Substitutions in a minibinder for carbon monoxide dehydrogenase subunit G

The starting design was a 64-residue minibinder whose three helices lay against carbon monoxide dehydrogenase subunit G from Epibacterium ulvae. All structures and binding outcomes here came from computer prediction, and none was measured.

Target sequence: MDLSTQEDVEAPIAQVFGALSDFEVVERTATRRGVDVVRRGGAGGAELGMGWDISFQLRGKDRNATMELVGYEPSTLIAIEGDGGGITGRFDIELIELSPSRTRIVVRTTLGAKTLPGRLLLQSMKLARGRIAQKYAQRISEYVELIESKLVNMA

Starting design: EITFEDYVLEYVDDIEEILSDNGDSDTGDDDDDEDALVFAVVILGGFNFVFYFRLLDDRRRRRQ

The predicted pose of the binder on its target:
């Protein structure tokens, strides 16, 4: 199941990329919010094949997932693959320079399944694809607005 | 401060409402079904976006 959306921000592409790829901040924020995150690799900085082991509790049940950085091109692309709960996925952020002070953020997400419950879920989601896509775009737009707000305050 | 659990459950509830309106409301009672939905939501939110929770606190407050 593939979803995509795009947003434009008033910020230079290098600043946008820096905000999206600051994995140390992401890891610290997750820890403060109740997620156990352990990085694998990448001790000297971002590198393809680095990953994260993620654990959290939800409704009293321990949940575990893995993530891996599979695309990393400064000012151009971040791609992360994930696996958990019988669901697989890929999350791509592509950046396009529209001008020295304006950047397009294109977000793509692909969902797959390895288990029967996962396959049944994805079939149900495909039947409601239009509304799922609207919620997805809304959530991404909200996060892009946060990123733009932070970049404006830094300028 | 909103937790990761609170964020995921809000998104899960939104997706389950959408799926229920399409006539598929009984699939979420099993542990395996819930795991699949939770991780689908995590991937839909994106790894980087999920961990930027501060706006979610502001948005949640405004929605009330």
């Amino acid at each position: 199941m593939d979803l995509s959306t795009q947003e434009d921000v008033e910020a230079p592409i290098a600043q946008v990329f820096g905000a999206l790829s600051d994995f140390e901040v992401v890891e610290r924020t997750a820890t403060r919010r109740g997620v156990d995150v352990v990085r694998r690799g990448g001790a000297g900085g971002a590198e393809l094949g680095m990953g994260w082991d993620i654990s959290f509790q939800l409704r009293g049940k321990d949940r575990n997932a893995t993530m891996e950085l599979v695309g990393y091109e400064p000012s151009t692309l971040i791609a992360i693959e994930g696996d958990g709960g019988g669901i697989t996925g890929r999350f791509d952020i592509e950046l396009i320079e529209l001008s020295p002070s304006r950047t397009r953020i294109v977000v793509r997400t692909t969902l797959g399944a390895k288990t029967l419950p996962g396959r049944l879920l994805l079939q149900s989601m495909k039947l409601a694809r239009g509304r799922i896509a609207q919620k997805y775009a809304q959530r991404i737009s909200e996060y892009v607005e946060l990123i733009e707000s932070k970049l404006v305050n830094m300028a | 401060e909103i937790t990761f659990e609170d964020y995921v459950l809000e998104y899960v509830d939104d997706i389950e409402e959408i799926l229920s309106d399409n006539g598929d409301s009984d699939t979420g009672d099993d542990d395996d079904d819930e795991d699949a939905l939770v991780f689908a939501v995590v991937i839909l939110g994106g790894f980087n976006f999920v961990f930027y929770f501060r706006l979610l606190d502001d948005r949640r407050r405004r929605r009330q």

The binder's first helix ran from target R33 and L58 to K135 and R139. Its second lay against the target's strands, with acidic side chains facing target R59, K61 and R63. Its third brought aromatic rings to target L20, V26 and F91. Substitutions always refer to the binder, and the parent sequence means the best design at that point.

1. Against the starting design, L9→D/E34→M/F51→Y likely tied on predicted binding. D9 gained a salt bridge to target R59, while M34 lost those to target R59 and R63. Y51, replacing a ring with no steady contact, hydrogen-bonded to the backbone of target A19. Gains and losses may have cancelled.

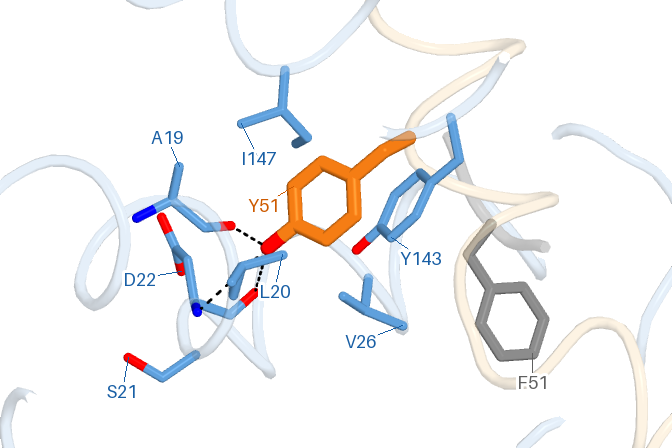
F51→Y near target A19, V26 and Y143, with the old side chain gray, the new one orange and target residues blue. Here and below, any dashes link polar atoms that lie close in one sampled model; the text follows the consensus of the predictions, so the two can differ.

2. The model said L19→N/L44→N greatly weakened the interface, and it could not place the binder reliably. L19 had rested on target S124 and M125, and L44 on target L111 and Y136. Burying polar amides there was probably costly, though neither substitution was tested alone.

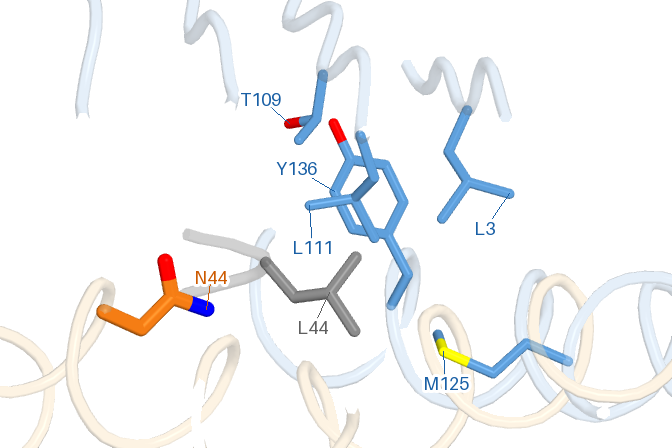
L44→N, overlaid on the earlier pose, near target L111 and Y136.

3. What E5→N/D14→E produced was essentially unaltered predicted binding. N5 still touched target L58, and its hydrogen bond moved from the backbone of target R59 to that of Q57. E14 kept the salt bridges to target K135 and R139, suggesting that either acid could reach them.

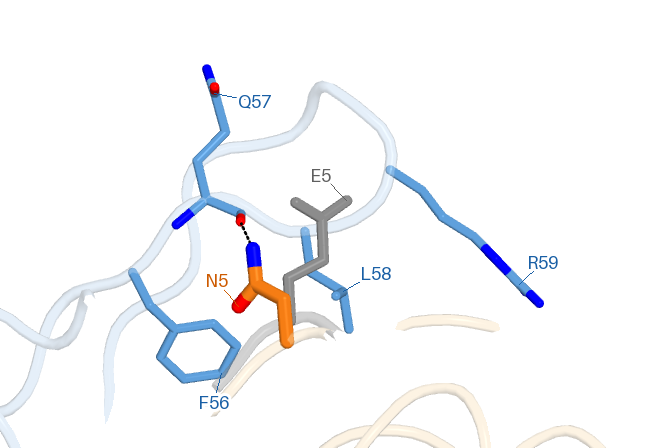
E5→N beside target Q57, L58 and R59.

4. The N22→A/D35→S/F53→L variant's computed affinity probably stayed level with the parent sequence. A22 lost a hydrogen bond to target L127, S35 traded salt bridges for a hydrogen bond to target R63, and L53 let go of target R33. New packing by the third helix on target Y143 and L146 may have compensated.

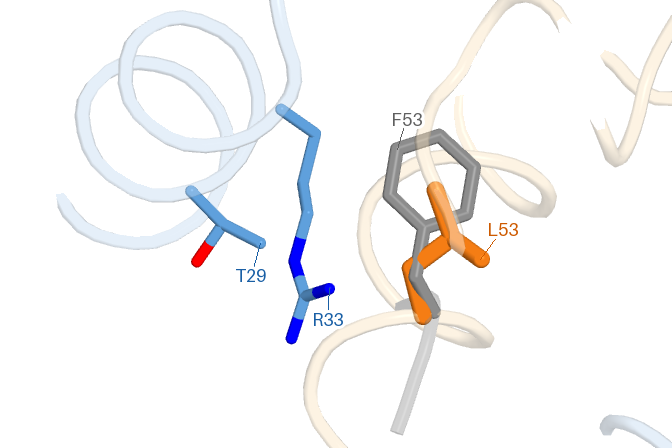
F53→L near target T29 and R33.

5. In the prediction, A36→S/F51→V appeared neutral. Serine, still small, sat against target I87 as alanine had. V51 picked up target I147, while binder D31 lost its salt bridge to target K61.

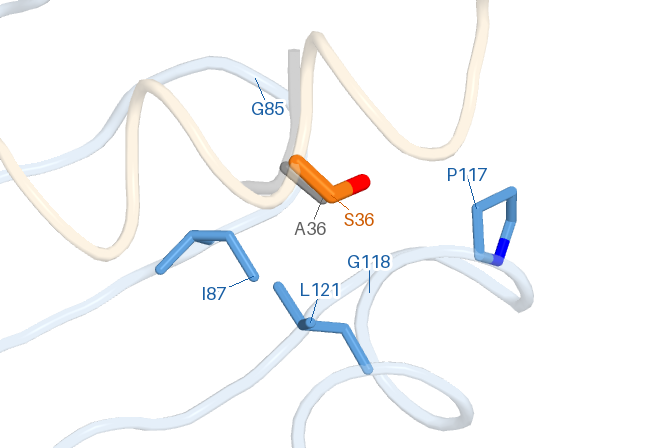
A36→S near target I87, P117 and L121.

6. I2→P/D24→V/E34→Y, compared with the parent sequence, was predicted to enhance affinity. P2 kept the backbone hydrogen bond to target R33, and V24 replaced a hydrogen bond to target S124 with packing. Y34 gave up salt bridges but lay against target L58, R59 and R63, hydrogen-bonding to R59. Tyrosine suits such mixed nonpolar and basic surroundings, although the credit could not be divided. All three substitutions were carried forward.

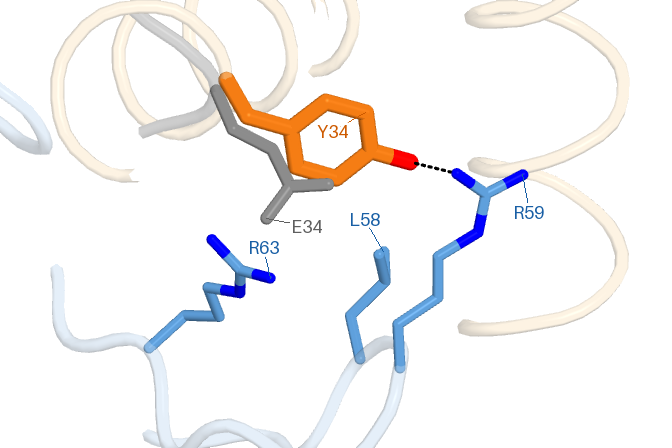
E34→Y among target L58, R59 and R63.

7. Against this new parent sequence, R54→A likely tied on modelled binding. Both side chains only grazed target T29, so the arginine apparently had contributed little.

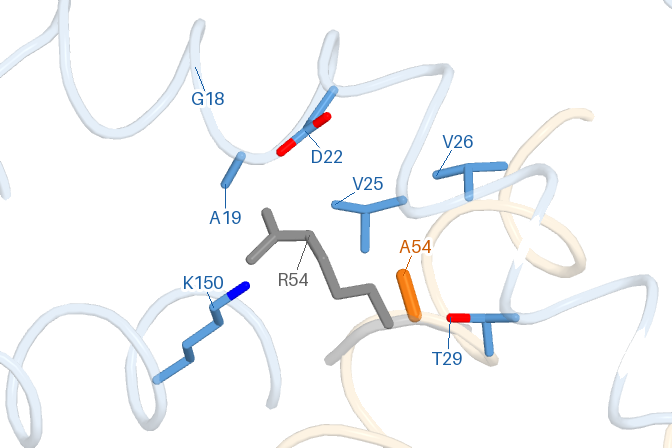
R54→A near target V25, T29 and K150.

8. The model said F47→Y left the interface about as strong. Phenylalanine had touched target M67 and I80, whereas tyrosine reached target L20, I80, F91, I93 and Y143. The broader contact brought no clear gain, perhaps because burying a hydroxyl carries a cost.

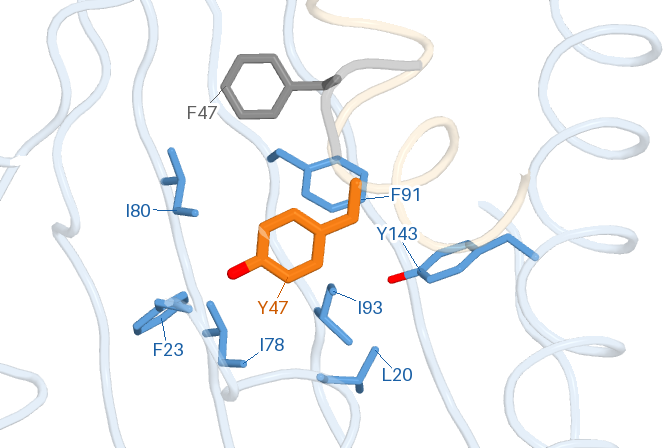
F47→Y among target L20, I80, F91 and Y143.

9. What L56→T produced was little change in expected binding. Leucine had leaned on target L146, while threonine merely brushed target R33. That leucine contact seemed dispensable.

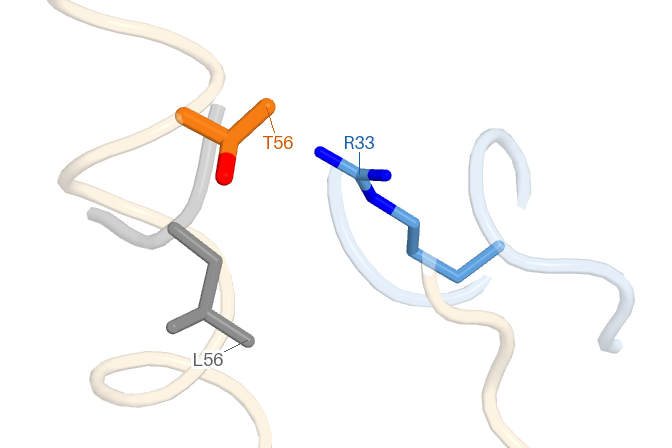
L56→T near target R33.

10. The V24→S/L44→I/D57→K variant's predicted affinity probably sank below that of the parent sequence. S24 lost most of its contact with target S124. I44 kept target L111 and Y136 and added L3, and position 57 had no lasting contact either way. Binder R54 also approached target R32, so repulsion or lost packing may have been responsible.

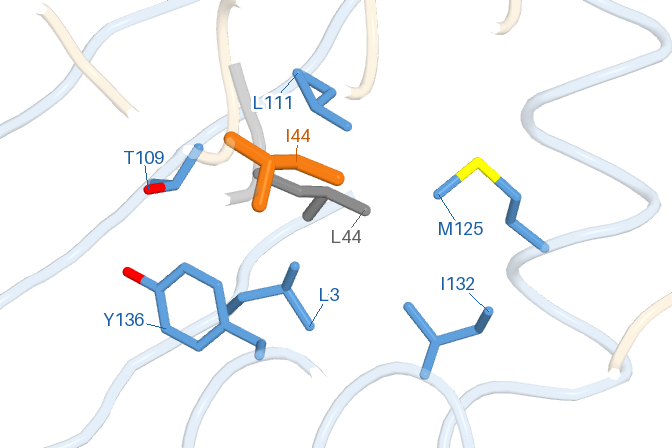
L44→I near target L3, L111 and Y136.

11. In the model, F4→S/Y11→S appeared to compromise binding severely, leaving no dependable pose. F4 had covered target V35 and F56 beside a backbone hydrogen bond to target R33, and Y11 had lain along target K135 and R139. Serine is presumably too small to replace such rings, but the pair could not be separated.

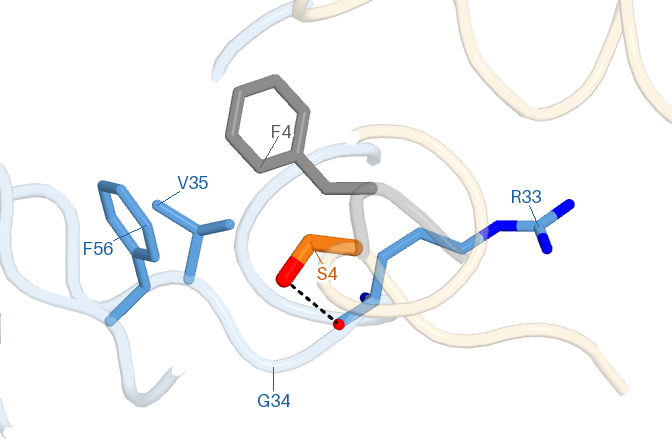
F4→S near target R33, V35 and F56.

12. L19→Q/F39→H/A40→Y was predicted to reduce affinity sharply, and the binder's placement became uncertain. Position 19 again turned polar, and histidine replaced a ring that had sat between target F56 and G84. A40 had been close to target I87, L111, L121 and M125, where tyrosine might not fit. Any of these could have contributed.

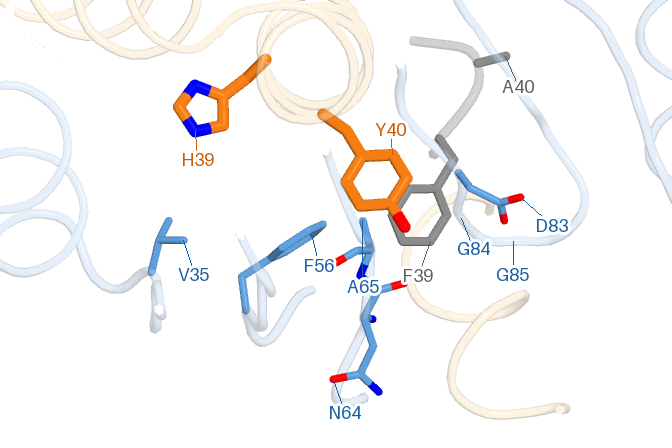
F39→H/A40→Y, overlaid on the earlier pose, near target F56, A65 and G84.

13. Against the parent sequence, F47→P/N48→M likely won on predicted binding. P47 packed against target I80 and F91, giving up M67. N48 had scarcely touched the target, but methionine settled among target L20, F91, I93 and Y143. A flexible nonpolar chain plausibly suited this pocket better than an amide, and proline may have favored the start of the helix. Both were kept, and their separate effects remained unknown.

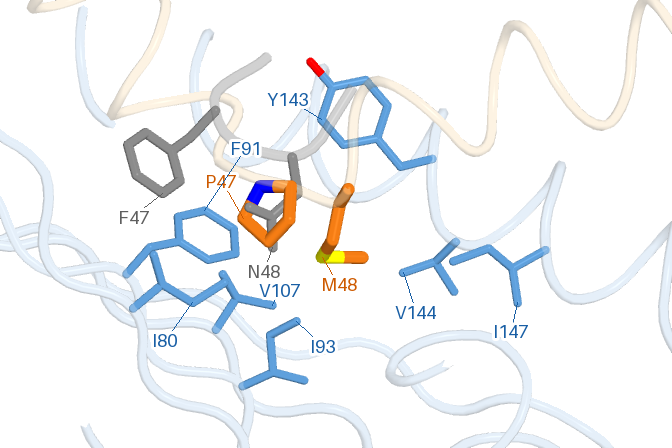
F47→P/N48→M near target I80, F91, I93 and Y143.

14. The model said D31→L/L44→Y/R54→N weakened the interface greatly. Position 31 remained marginal, and N54 exchanged packing on target V25 and K150 for a hydrogen bond to target T29. Y44 kept target Y136 but lost L111, while binder D14 lost its salt bridge to target K135. A poor fit at position 44 was one plausible cause.

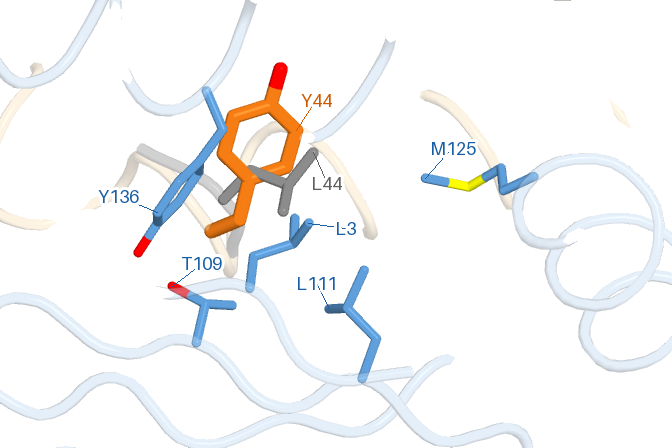
L44→Y near target T109, L111 and Y136.

15. What F39→S/L55→T produced was roughly unchanged predicted binding. The ring's broad packing disappeared, but S39 hydrogen-bonded to the backbone of target G84 and G85, and binder V42 moved against target F56. T55 largely released target L146. Position 39 thus seemed able to accept a small polar side chain, with backbone bonds perhaps replacing the packing.

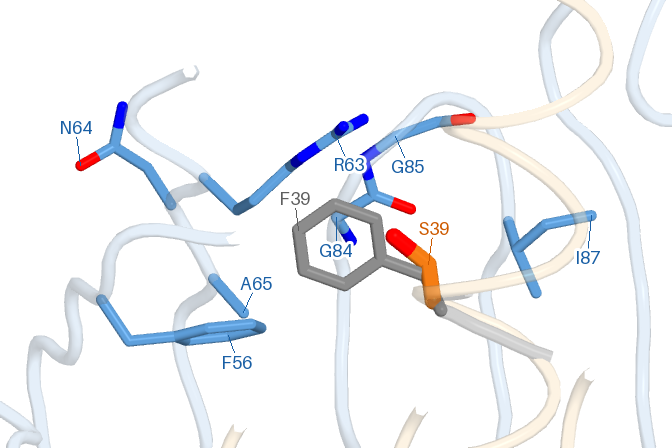
F39→S near target F56, G84, G85 and I87.

16. The D58→E variant's computed affinity probably rose above that of the parent sequence. Glutamate kept the salt bridge to target K150 and also packed against it. Binder P47 and F49 gained target V26, and Y52 gained target Y143, though some contacts elsewhere were lost. The extra methylene may have let the third helix seat better. This substitution was carried forward.

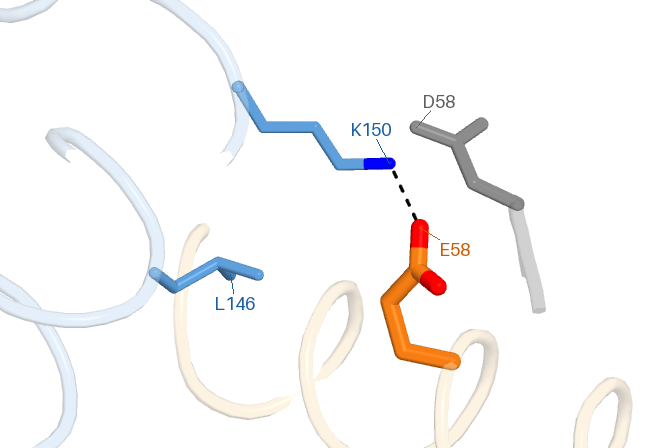
D58→E beside target L146 and K150.

17. In the prediction, V42→F/I43→L appeared to compromise binding heavily. F42 made firmer contact than valine, reaching target I54 and M67, and L43 exchanged target G89 for G82. Meanwhile binder L44 lost target T109, and P47 and F49 lost target V26. Added bulk or altered branching may have displaced these neighbors.

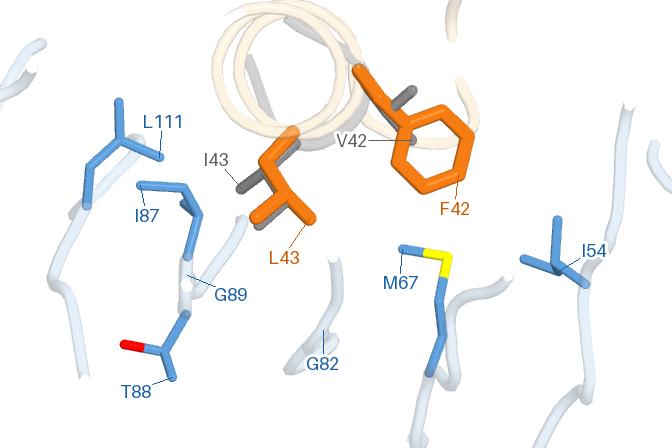
V42→F/I43→L near target I54, M67, G82 and L111.

18. R59→Q, compared with the parent sequence, was predicted to reduce affinity. The binder's arginine had only skimmed target E142, and glutamine made no steady contact. Binder P47 also lost target V26, but the contacts did not clearly explain the decline.

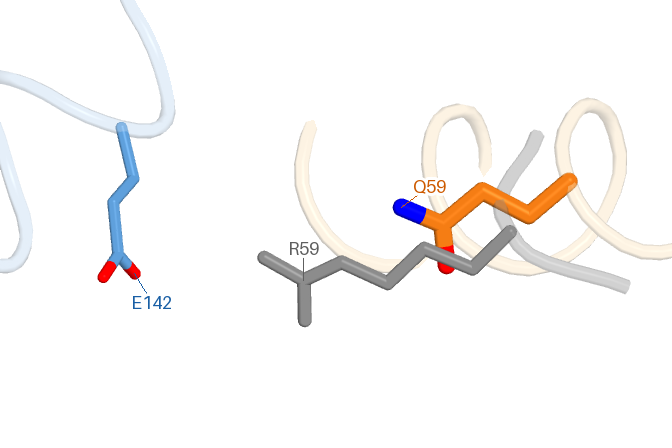
R59→Q near target E142.

19. Against the parent sequence, E10→D likely tied on expected binding. Both acids formed a salt bridge with target R139, so charge seemed to matter more than length here.

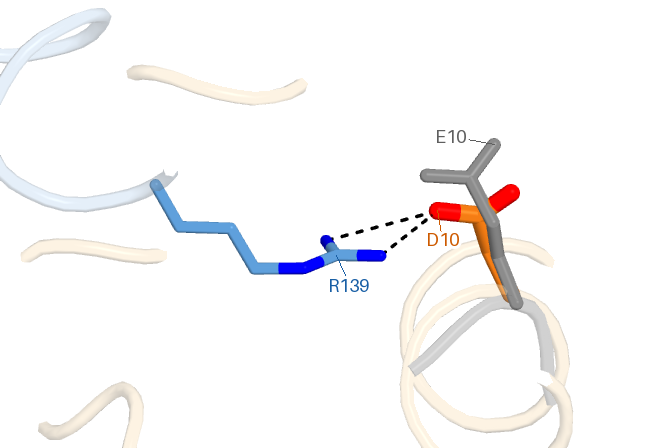
E10→D beside target R139.

The best sequence overall was design 16, carrying I2→P/D24→V/E34→Y/F47→P/N48→M/D58→E. It had a confidently modelled interface and was predicted to bind far better than the starting design.

Final design: EPTFEDYVLEYVDDIEEILSDNGVSDTGDDDDDYDALVFAVVILGGPMFVFYFRLLDERRRRRQ

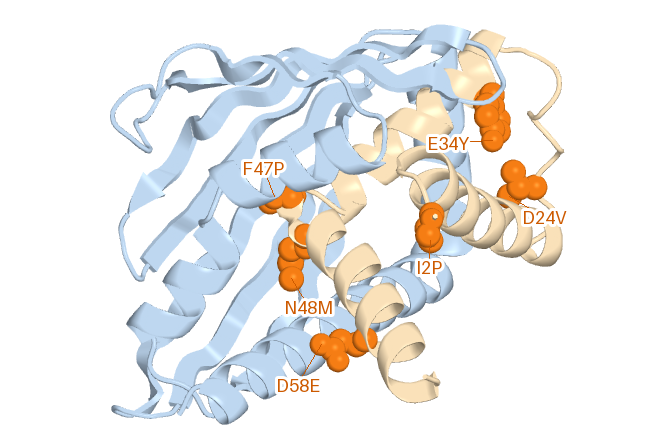
The final complex, with the target pale blue, the binder pale orange and side chains that differ from the start as orange spheres.

For this target, the predictions favored a close-fitting nonpolar core. That meant leucine at binder position 19 against target M125, and isoleucine and leucine at 43 and 44 against target L111. It also meant proline and methionine at 47 and 48 in the pocket around target F91, and aromatic rings at 4, 11 and 34. Most of this evidence came from grouped substitutions.

Around that core, the predictions favored acids facing the target's basic residues. Either acid served at binder positions 10 and 14, near target R139, while glutamate was preferred at 58, opposite target K150. Positions 36, 39, 51 and 56 tolerated the smaller or more polar alternatives seen in the tied designs.

The changes to avoid, by these predictions, were amides at binder position 19, replacing L44, shrinking F4 and Y11 together, enlarging V42 while reshaping I43, and swapping binder R59 for glutamine. Extra contacts alone did not guarantee better predicted binding.